Binder variants against a Photobacterium hydrolase-like protein

The target was the KANL3/Tex30 alpha/beta hydrolase-like domain-containing protein from Photobacterium.

Target sequence: MNILAIPGKMPATEAWLKQIIDNLDWNDQTVTLHKFSAWDNNQEFDIKTEIEHLPNGHYDTLITKSIGTLIALRAQPNITWDRLIFIGVALSLYDDDDRKKLSALTQTTTPTLVIQETSDPFGSFNEINTLLGNSDNVTCIEVAGEHHQYKDTHQIAQIIKNWEQ

Starting minibinder sequence: MEFESPKGRVVVRELRRDVLVARLPSGELVKVHKNPRLDYEKHGKAIFRFGNVVLVVDENGKAMVFLEREVSEEELRRALRSIVEFVQNI

In silico complex, binder last:
Amino acid sequence: MNILAIPGKMPATEAWLKQIIDNLDWNDQTVTLHKFSAWDNNQEFDIKTEIEHLPNGHYDTLITKSIGTLIALRAQPNITWDRLIFIGVALSLYDDDDRKKLSALTQTTTPTLVIQETSDPFGSFNEINTLLGNSDNVTCIEVAGEHHQYKDTHQIAQIIKNWEQ
Amino acid sequence: MEFESPKGRVVVRELRRDVLVARLPSGELVKVHKNPRLDYEKHGKAIFRFGNVVLVVDENGKAMVFLEREVSEEELRRALRSIVEFVQNI
Repeated sequence: MNILAIPGKMPATEAWLKQIIDNLDWNDQTVTLHKFSAWDNNQEFDIKTEIEHLPNGHYDTLITKSIGTLIALRAQPNITWDRLIFIGVALSLYDDDDRKKLSALTQTTTPTLVIQETSDPFGSFNEINTLLGNSDNVTCIEVAGEHHQYKDTHQIAQIIKNWEQ
Repeated sequence: MEFESPKGRVVVRELRRDVLVARLPSGELVKVHKNPRLDYEKHGKAIFRFGNVVLVVDENGKAMVFLEREVSEEELRRALRSIVEFVQNI
């Protein structure tokens, strides 16, 4: 009953993700809220290095934000999961191989939730829904927004709770 | 130049003749390259336009700003307000 939470590149996304987790019924779970190594001493953020520092293993649930979605996909097979939650897929940062890994999620039976702002500049809800929405295992949920912020953490938590049912 | 954003104060100073540095509310430093002849597309994975102000984000999520032509201080300020919100949520 282990959960891994991977925030975005910026440290503020850790606090944001914690707010979401605190509003979920996960108090009886072991939740690891990952801290990127670059956050120590303002080091340069390097995806390859950060993947090497992830706690490898199998998780019941993986929840990720923004560049963390990309990191999760690239970390396979060292990180595996039974359920996946993506918030704010940073599609513009994906290369062709990353896009293949994202699309490959639809070819599994792994329950997957994707929450995307309507006008997210890194990838709109419509772009995400076009890639993933026609599948049995992926649920794409639109939220209002246009700044890659996902400000309403209560709304996001409610979406996750509804999906878990 | 200095101004307020929803995320806090932004401070822009000249680093050298063709380069400004914007310090975002997070403390992150973002270079603003004023020379329109620079080929900014090779520096980034994602490119976002705010009029003549271009945000470039590389494969690691690092932000850089380029000007496609001379812009007013007001146009730059408006673009940077928007850029702060994008960058601080990657």

All structures and binding effects here were computed rather than measured, and may be mistaken.

Candidate 1 carried N89D and I90M at the binder's C-terminus. Asn89 lay against target His148 and Gln149, Ile90 lay against target Phe122, and both made backbone hydrogen bonds to the target. The predicted effect was strongly negative. No reliable bound arrangement emerged, so contacts could not show whether the new charge, the more flexible methionine or both were responsible. The start remained the working design.

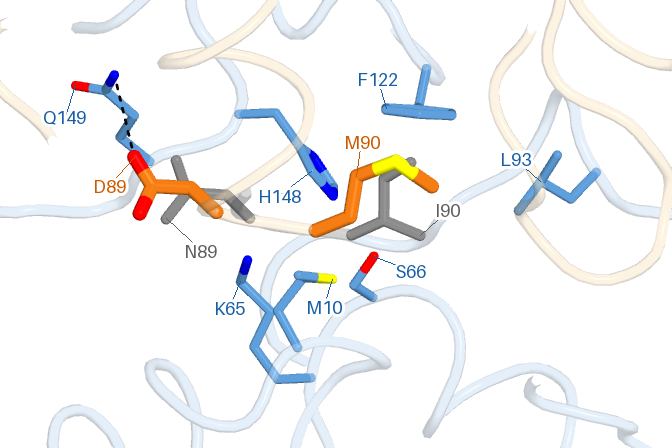
I90M and N89D, with old side chains in gray, new ones in orange and target residues, including Lys65, Phe122 and His148, in blue. Throughout, dashed lines are the polar contacts of just the one model drawn; only those that persist from model to model count as bonds in the text.

Candidate 2 combined E85Q and N89L in the binder's helix. Glu85 hydrogen-bonded to target Gln149, and the Asn89 backbone to target Lys65 and His148. The pair was predicted to weaken binding. Both new residues only grazed the target, and binder Ile90 lost its backbone bond to target Lys9, suggesting that the end of the helix had loosened.

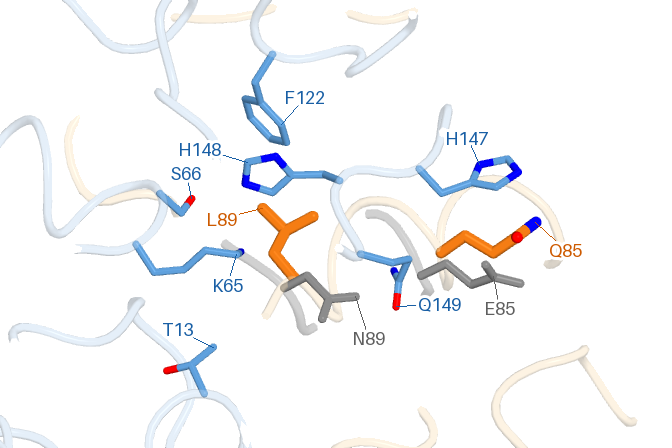
N89L and E85Q near target Lys65, His147, His148 and Gln149.

Candidate 3 introduced K45R on a binder strand, where the lysine rested against target Leu93 and Asp95. Predicted binding was essentially unchanged, and the mutation was not kept. Arginine still met Leu93, so one long, positive side chain apparently stood in for another.

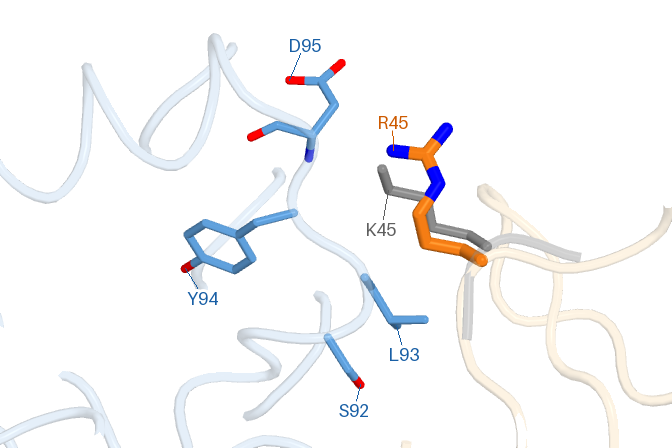
K45R beside target Leu93 and Asp95.

Candidate 4 changed two strand residues with A46Q and V57W. Binder Ala46 touched target Ser92, and binder Val57 touched target Leu93. This was expected to be a much weaker binder. It could not be placed on the target with confidence, perhaps because one or both larger side chains did not fit.

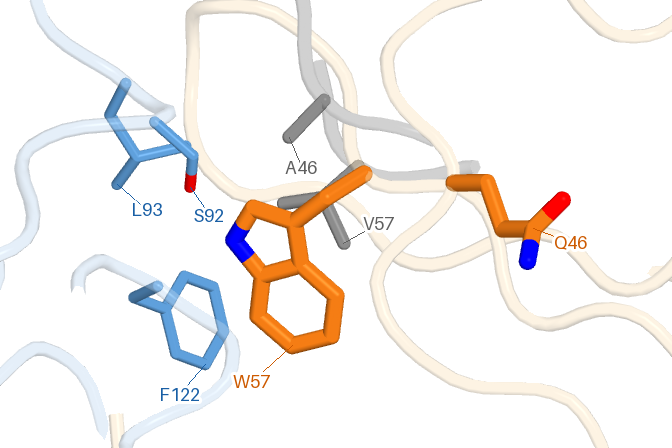
V57W and A46Q with target Ser92, Leu93 and Phe122.

In candidate 5, K62Y replaced a binder strand lysine that formed a salt bridge with target Glu44. The predicted effect was neutral, and lysine stayed. Tyrosine lay against target Lys9 and Phe45 and hydrogen-bonded to the Phe45 backbone. These gains may have offset the loss of the salt bridge and of backbone bonds at binder Asn89 and Ile90.

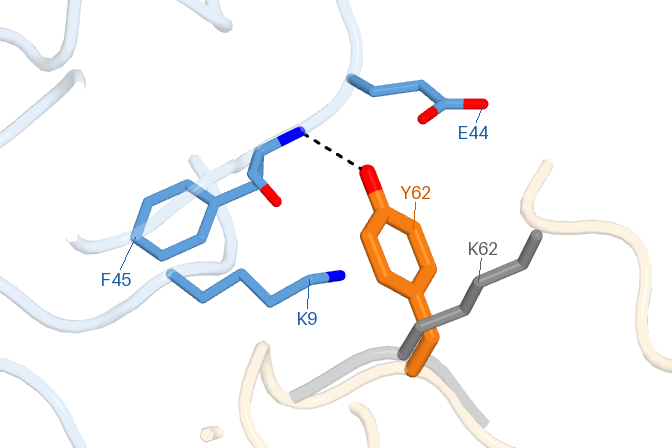
K62Y among target Lys9, Glu44 and Phe45.

Candidate 6 paired K7S and E59F in binder loops, where Lys7 brushed target Gln149 and Glu59 brushed target Ile47. Together they were predicted to weaken binding greatly. Ser7 made no lasting contact, while Phe59 met target Asp95 and binder Lys45 left target Leu93. An aromatic ring is a poor partner for a carboxylate, which may have mattered, but neither mutation was tested alone.

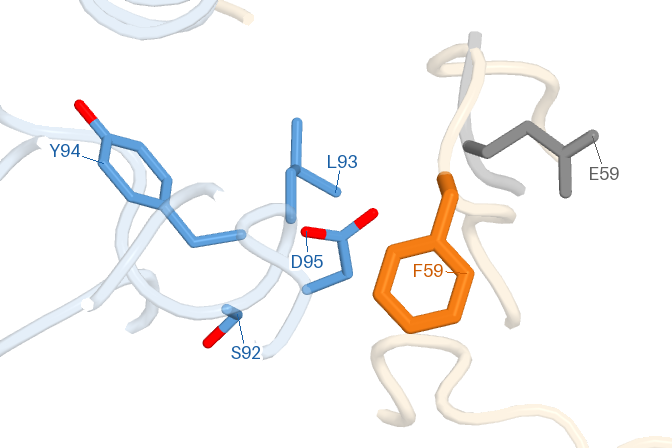
E59F near target Leu93, Tyr94 and Asp95.

Candidate 7 carried F48R, at a binder strand position whose ring lay against target Pro121 and Phe122. The predicted effect was positive, and this became the working design. Arg48 formed a salt bridge with target Glu146, binder Ile47 settled onto Pro121 and Phe122, and binder Val57 also reached Phe122. Gaining a charge pair while neighbors covered the nonpolar patch probably outweighed the contacts lost at binder Lys45, Glu85 and Asn89.

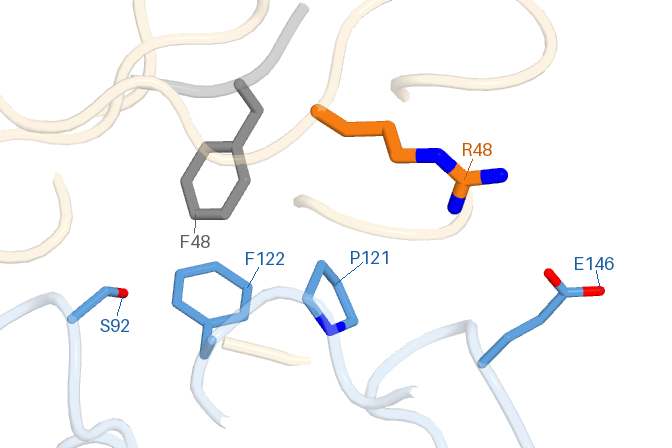
F48R with target Pro121, Phe122 and Glu146.

Candidate 8 placed V21P in a binder strand and R81E in the helix. Neither original residue had a lasting target contact. The pair was predicted to weaken binding. The replacements also stayed clear of the target, so contacts explained little. Proline lacks the amide hydrogen used in strand pairing and may have disturbed the fold.

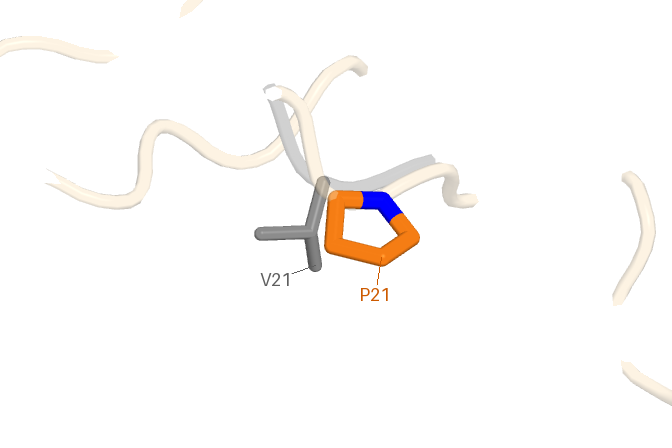
V21P, with no target residue near enough to be drawn.

Candidate 9 combined R48E and N89E. Binder Arg48 paired with target Glu146, while Asn89 contacted target Lys65, His147, His148 and Gln149. A much weaker binder was expected, and no dependable complex was obtained. Repulsion between the new Glu48 and target Glu146 was a plausible cause, although N89E could also have contributed.

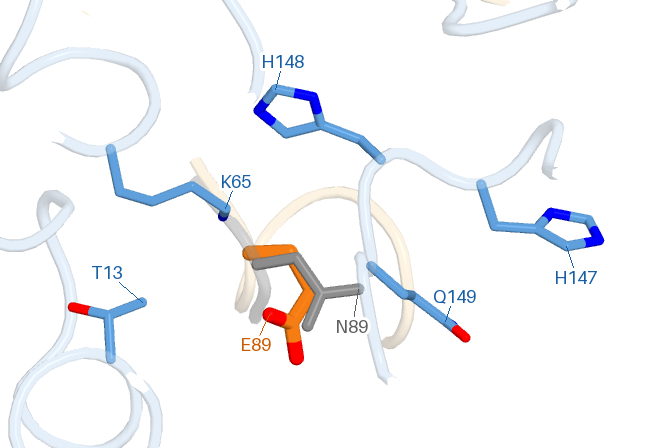
N89E near target Lys65, His147, His148 and Gln149.

Candidate 10 made the mutation N60R in a binder loop, where asparagine hydrogen-bonded to the backbone of target Ile47. Its predicted effect was strongly negative. The binder's position became uncertain, possibly because a long, charged side chain could not fit where the short amide had approached the target backbone.

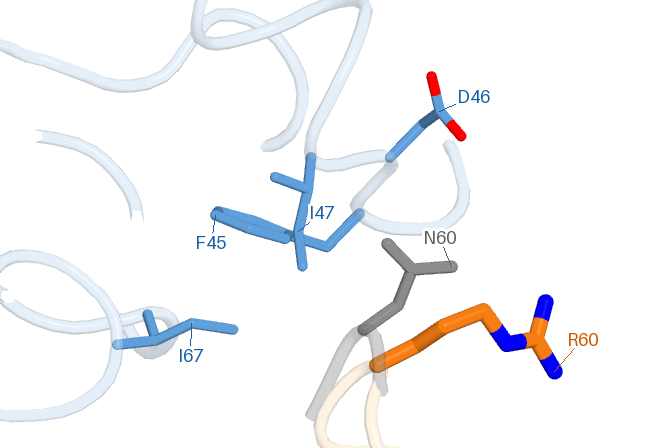
N60R beside target Phe45, Asp46, Ile47 and Ile67.

In candidate 11, V87A shortened a binder helix residue that only skimmed target Met10. This was expected to be a weaker binder. Alanine skimmed Met10 too, leaving the result unexplained by contacts. Valine may have helped seat the helix within the binder.

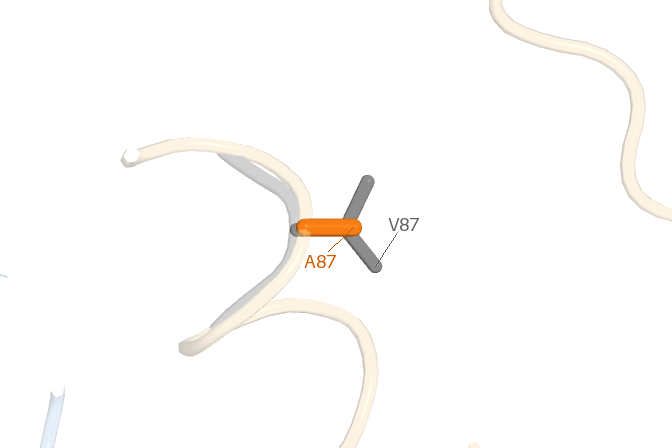
V87A, with no target residue close enough to appear.

Candidate 12 carried I47H, at the binder strand residue now resting on target Pro121 and Phe122. The mutation was predicted to weaken binding sharply. Histidine held no steady contact with the target, although binder Ala46 and Arg48 picked up contacts with the patch. A polar ring seemed a poor substitute for isoleucine on this nonpolar surface.

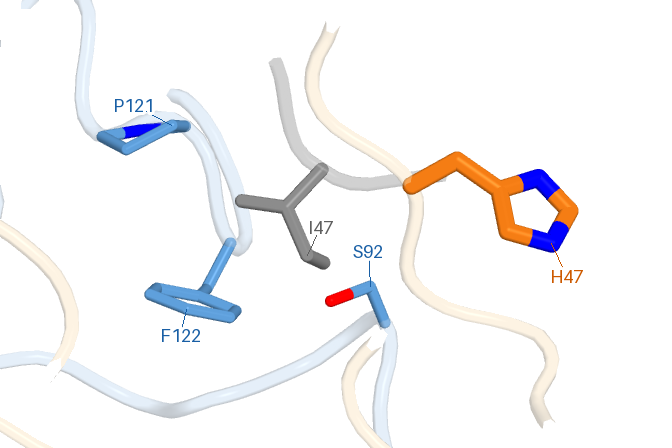
I47H with target Ser92, Pro121 and Phe122.

Candidate 13 joined I47V with E59R. Binder Ile47 covered target Pro121 and Phe122, while Glu59 lightly touched the target's own Ile47 and Ile67. The predicted effect was negative and large. Valine kept Phe122 but lost Pro121, and Arg59 formed a salt bridge with target Asp95 while approaching the like charge of target Arg74. Thinner packing, repulsion or both may have outweighed the new bridge.

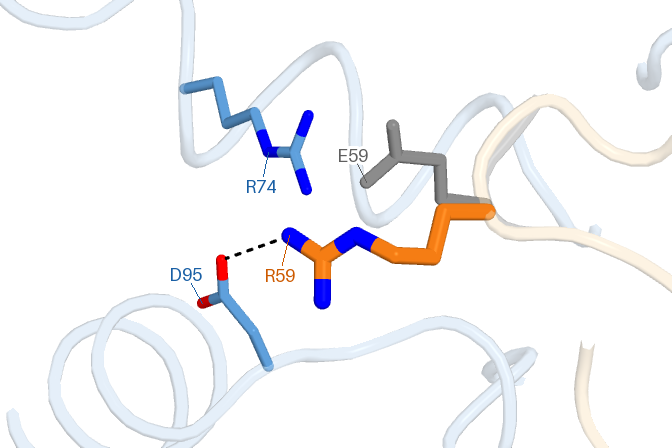
E59R near target Arg74 and Asp95.

Candidate 14 combined S5T and N89S. Binder Ser5 sat in a loop without stable target contact, while Asn89 hydrogen-bonded to target Lys65 and His147 and lay against His148 and Gln149. Predicted binding hardly changed, and neither mutation was kept. Thr5 stayed off the target, and Ser89 preserved all of these contacts except the His147 bond, suggesting that another small polar residue could serve here.

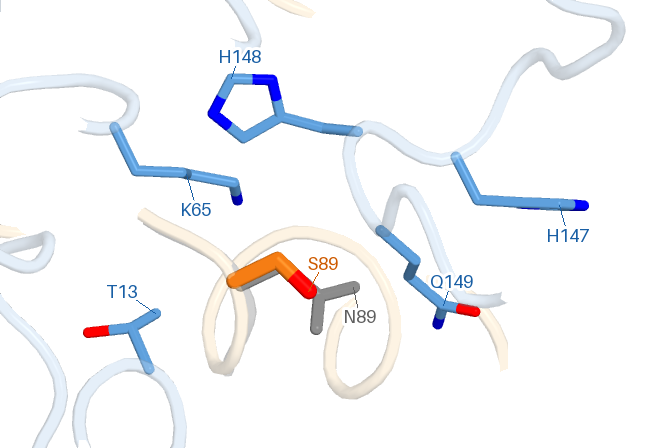
N89S beside target Lys65, His147, His148 and Gln149.

Candidate 15 introduced F86I in the binder's helix, where phenylalanine touched target Pro121 and His147. It was predicted to strengthen binding greatly and joined F48R in the working design. Isoleucine kept both contacts and added target Phe122. Binder Arg48 now also reached Pro121 and hydrogen-bonded to the backbones of target Ser119 and Glu146. The smaller, branched side chain probably let the surfaces fit more closely.

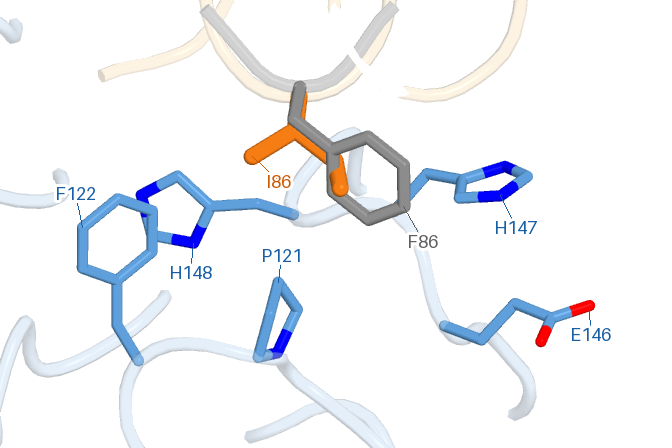
F86I among target Pro121, Phe122, Glu146 and His147.

Candidate 16 paired K7L in a binder loop with E85L in the helix. In the working design, Lys7 touched target Ala12, and Glu85 lay against target His147 and hydrogen-bonded to Gln149. A stronger binder was expected, and both mutations were kept. Leu85 rested against His147 and Gln149, whereas Leu7 only grazed Gln149. Nonpolar packing may have been worth more than the lost hydrogen bond, though the credit could not be assigned to either mutation.

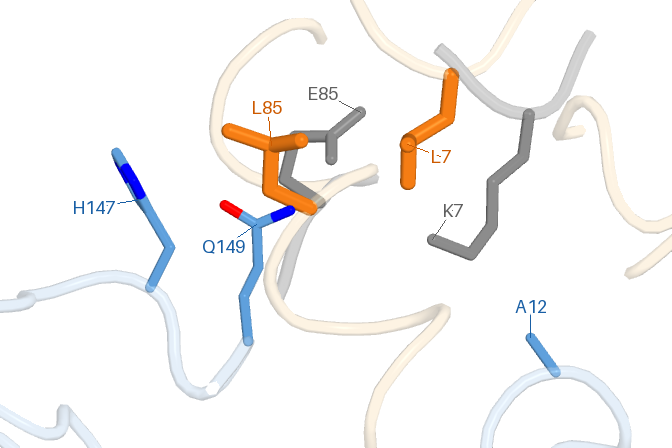
E85L and K7L with target Ala12, His147 and Gln149.

The best design overall was candidate 16, which carried K7L, F48R, E85L and F86I and was expected to be a much stronger binder than the start.

Final sequence: MEFESPLGRVVVRELRRDVLVARLPSGELVKVHKNPRLDYEKHGKAIRRFGNVVLVVDENGKAMVFLEREVSEEELRRALRSIVLIVQNI

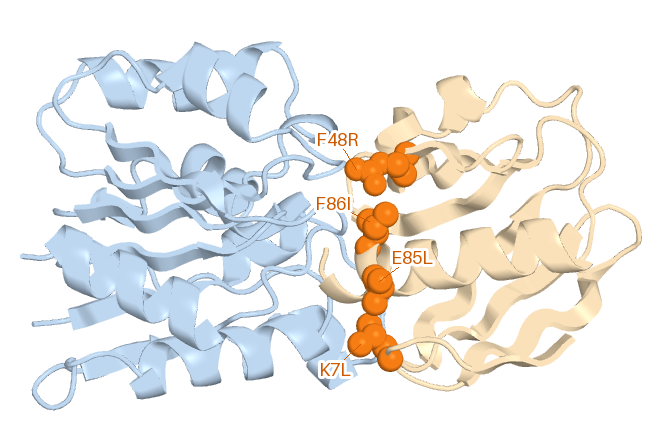
The whole final complex, with the target in pale blue, the binder in pale orange and side chains that differ from the start as orange spheres.

The predictions favored a binder that covered target Pro121 and Phe122 with branched, nonpolar side chains: isoleucine at binder positions 47 and 86, supported by Val57, which also met target Leu93. Beside that patch they favored arginine at binder position 48, which in the final model bonded to the backbones of target Ser119 and Glu146. Leucines at binder positions 7 and 85 were favored as a pair.

Around this center, the best model kept binder Glu28 and Lys62 paired with target Lys9 and Glu44, respectively, although tyrosine was tolerated at 62. It also kept the short amide of binder Asn60, a small polar residue at 89, and the backbone bonds of binder Ile90 to target Lys9 and Met10. On the binder, the predictions disfavored histidine at 47, arginine at 60 and alanine at 87. With less certainty, because these came in paired mutations, they also argued against acidic residues at 48 or 89, added bulk at 46 and 57, phenylalanine or arginine at 59, and proline in the strand at 21.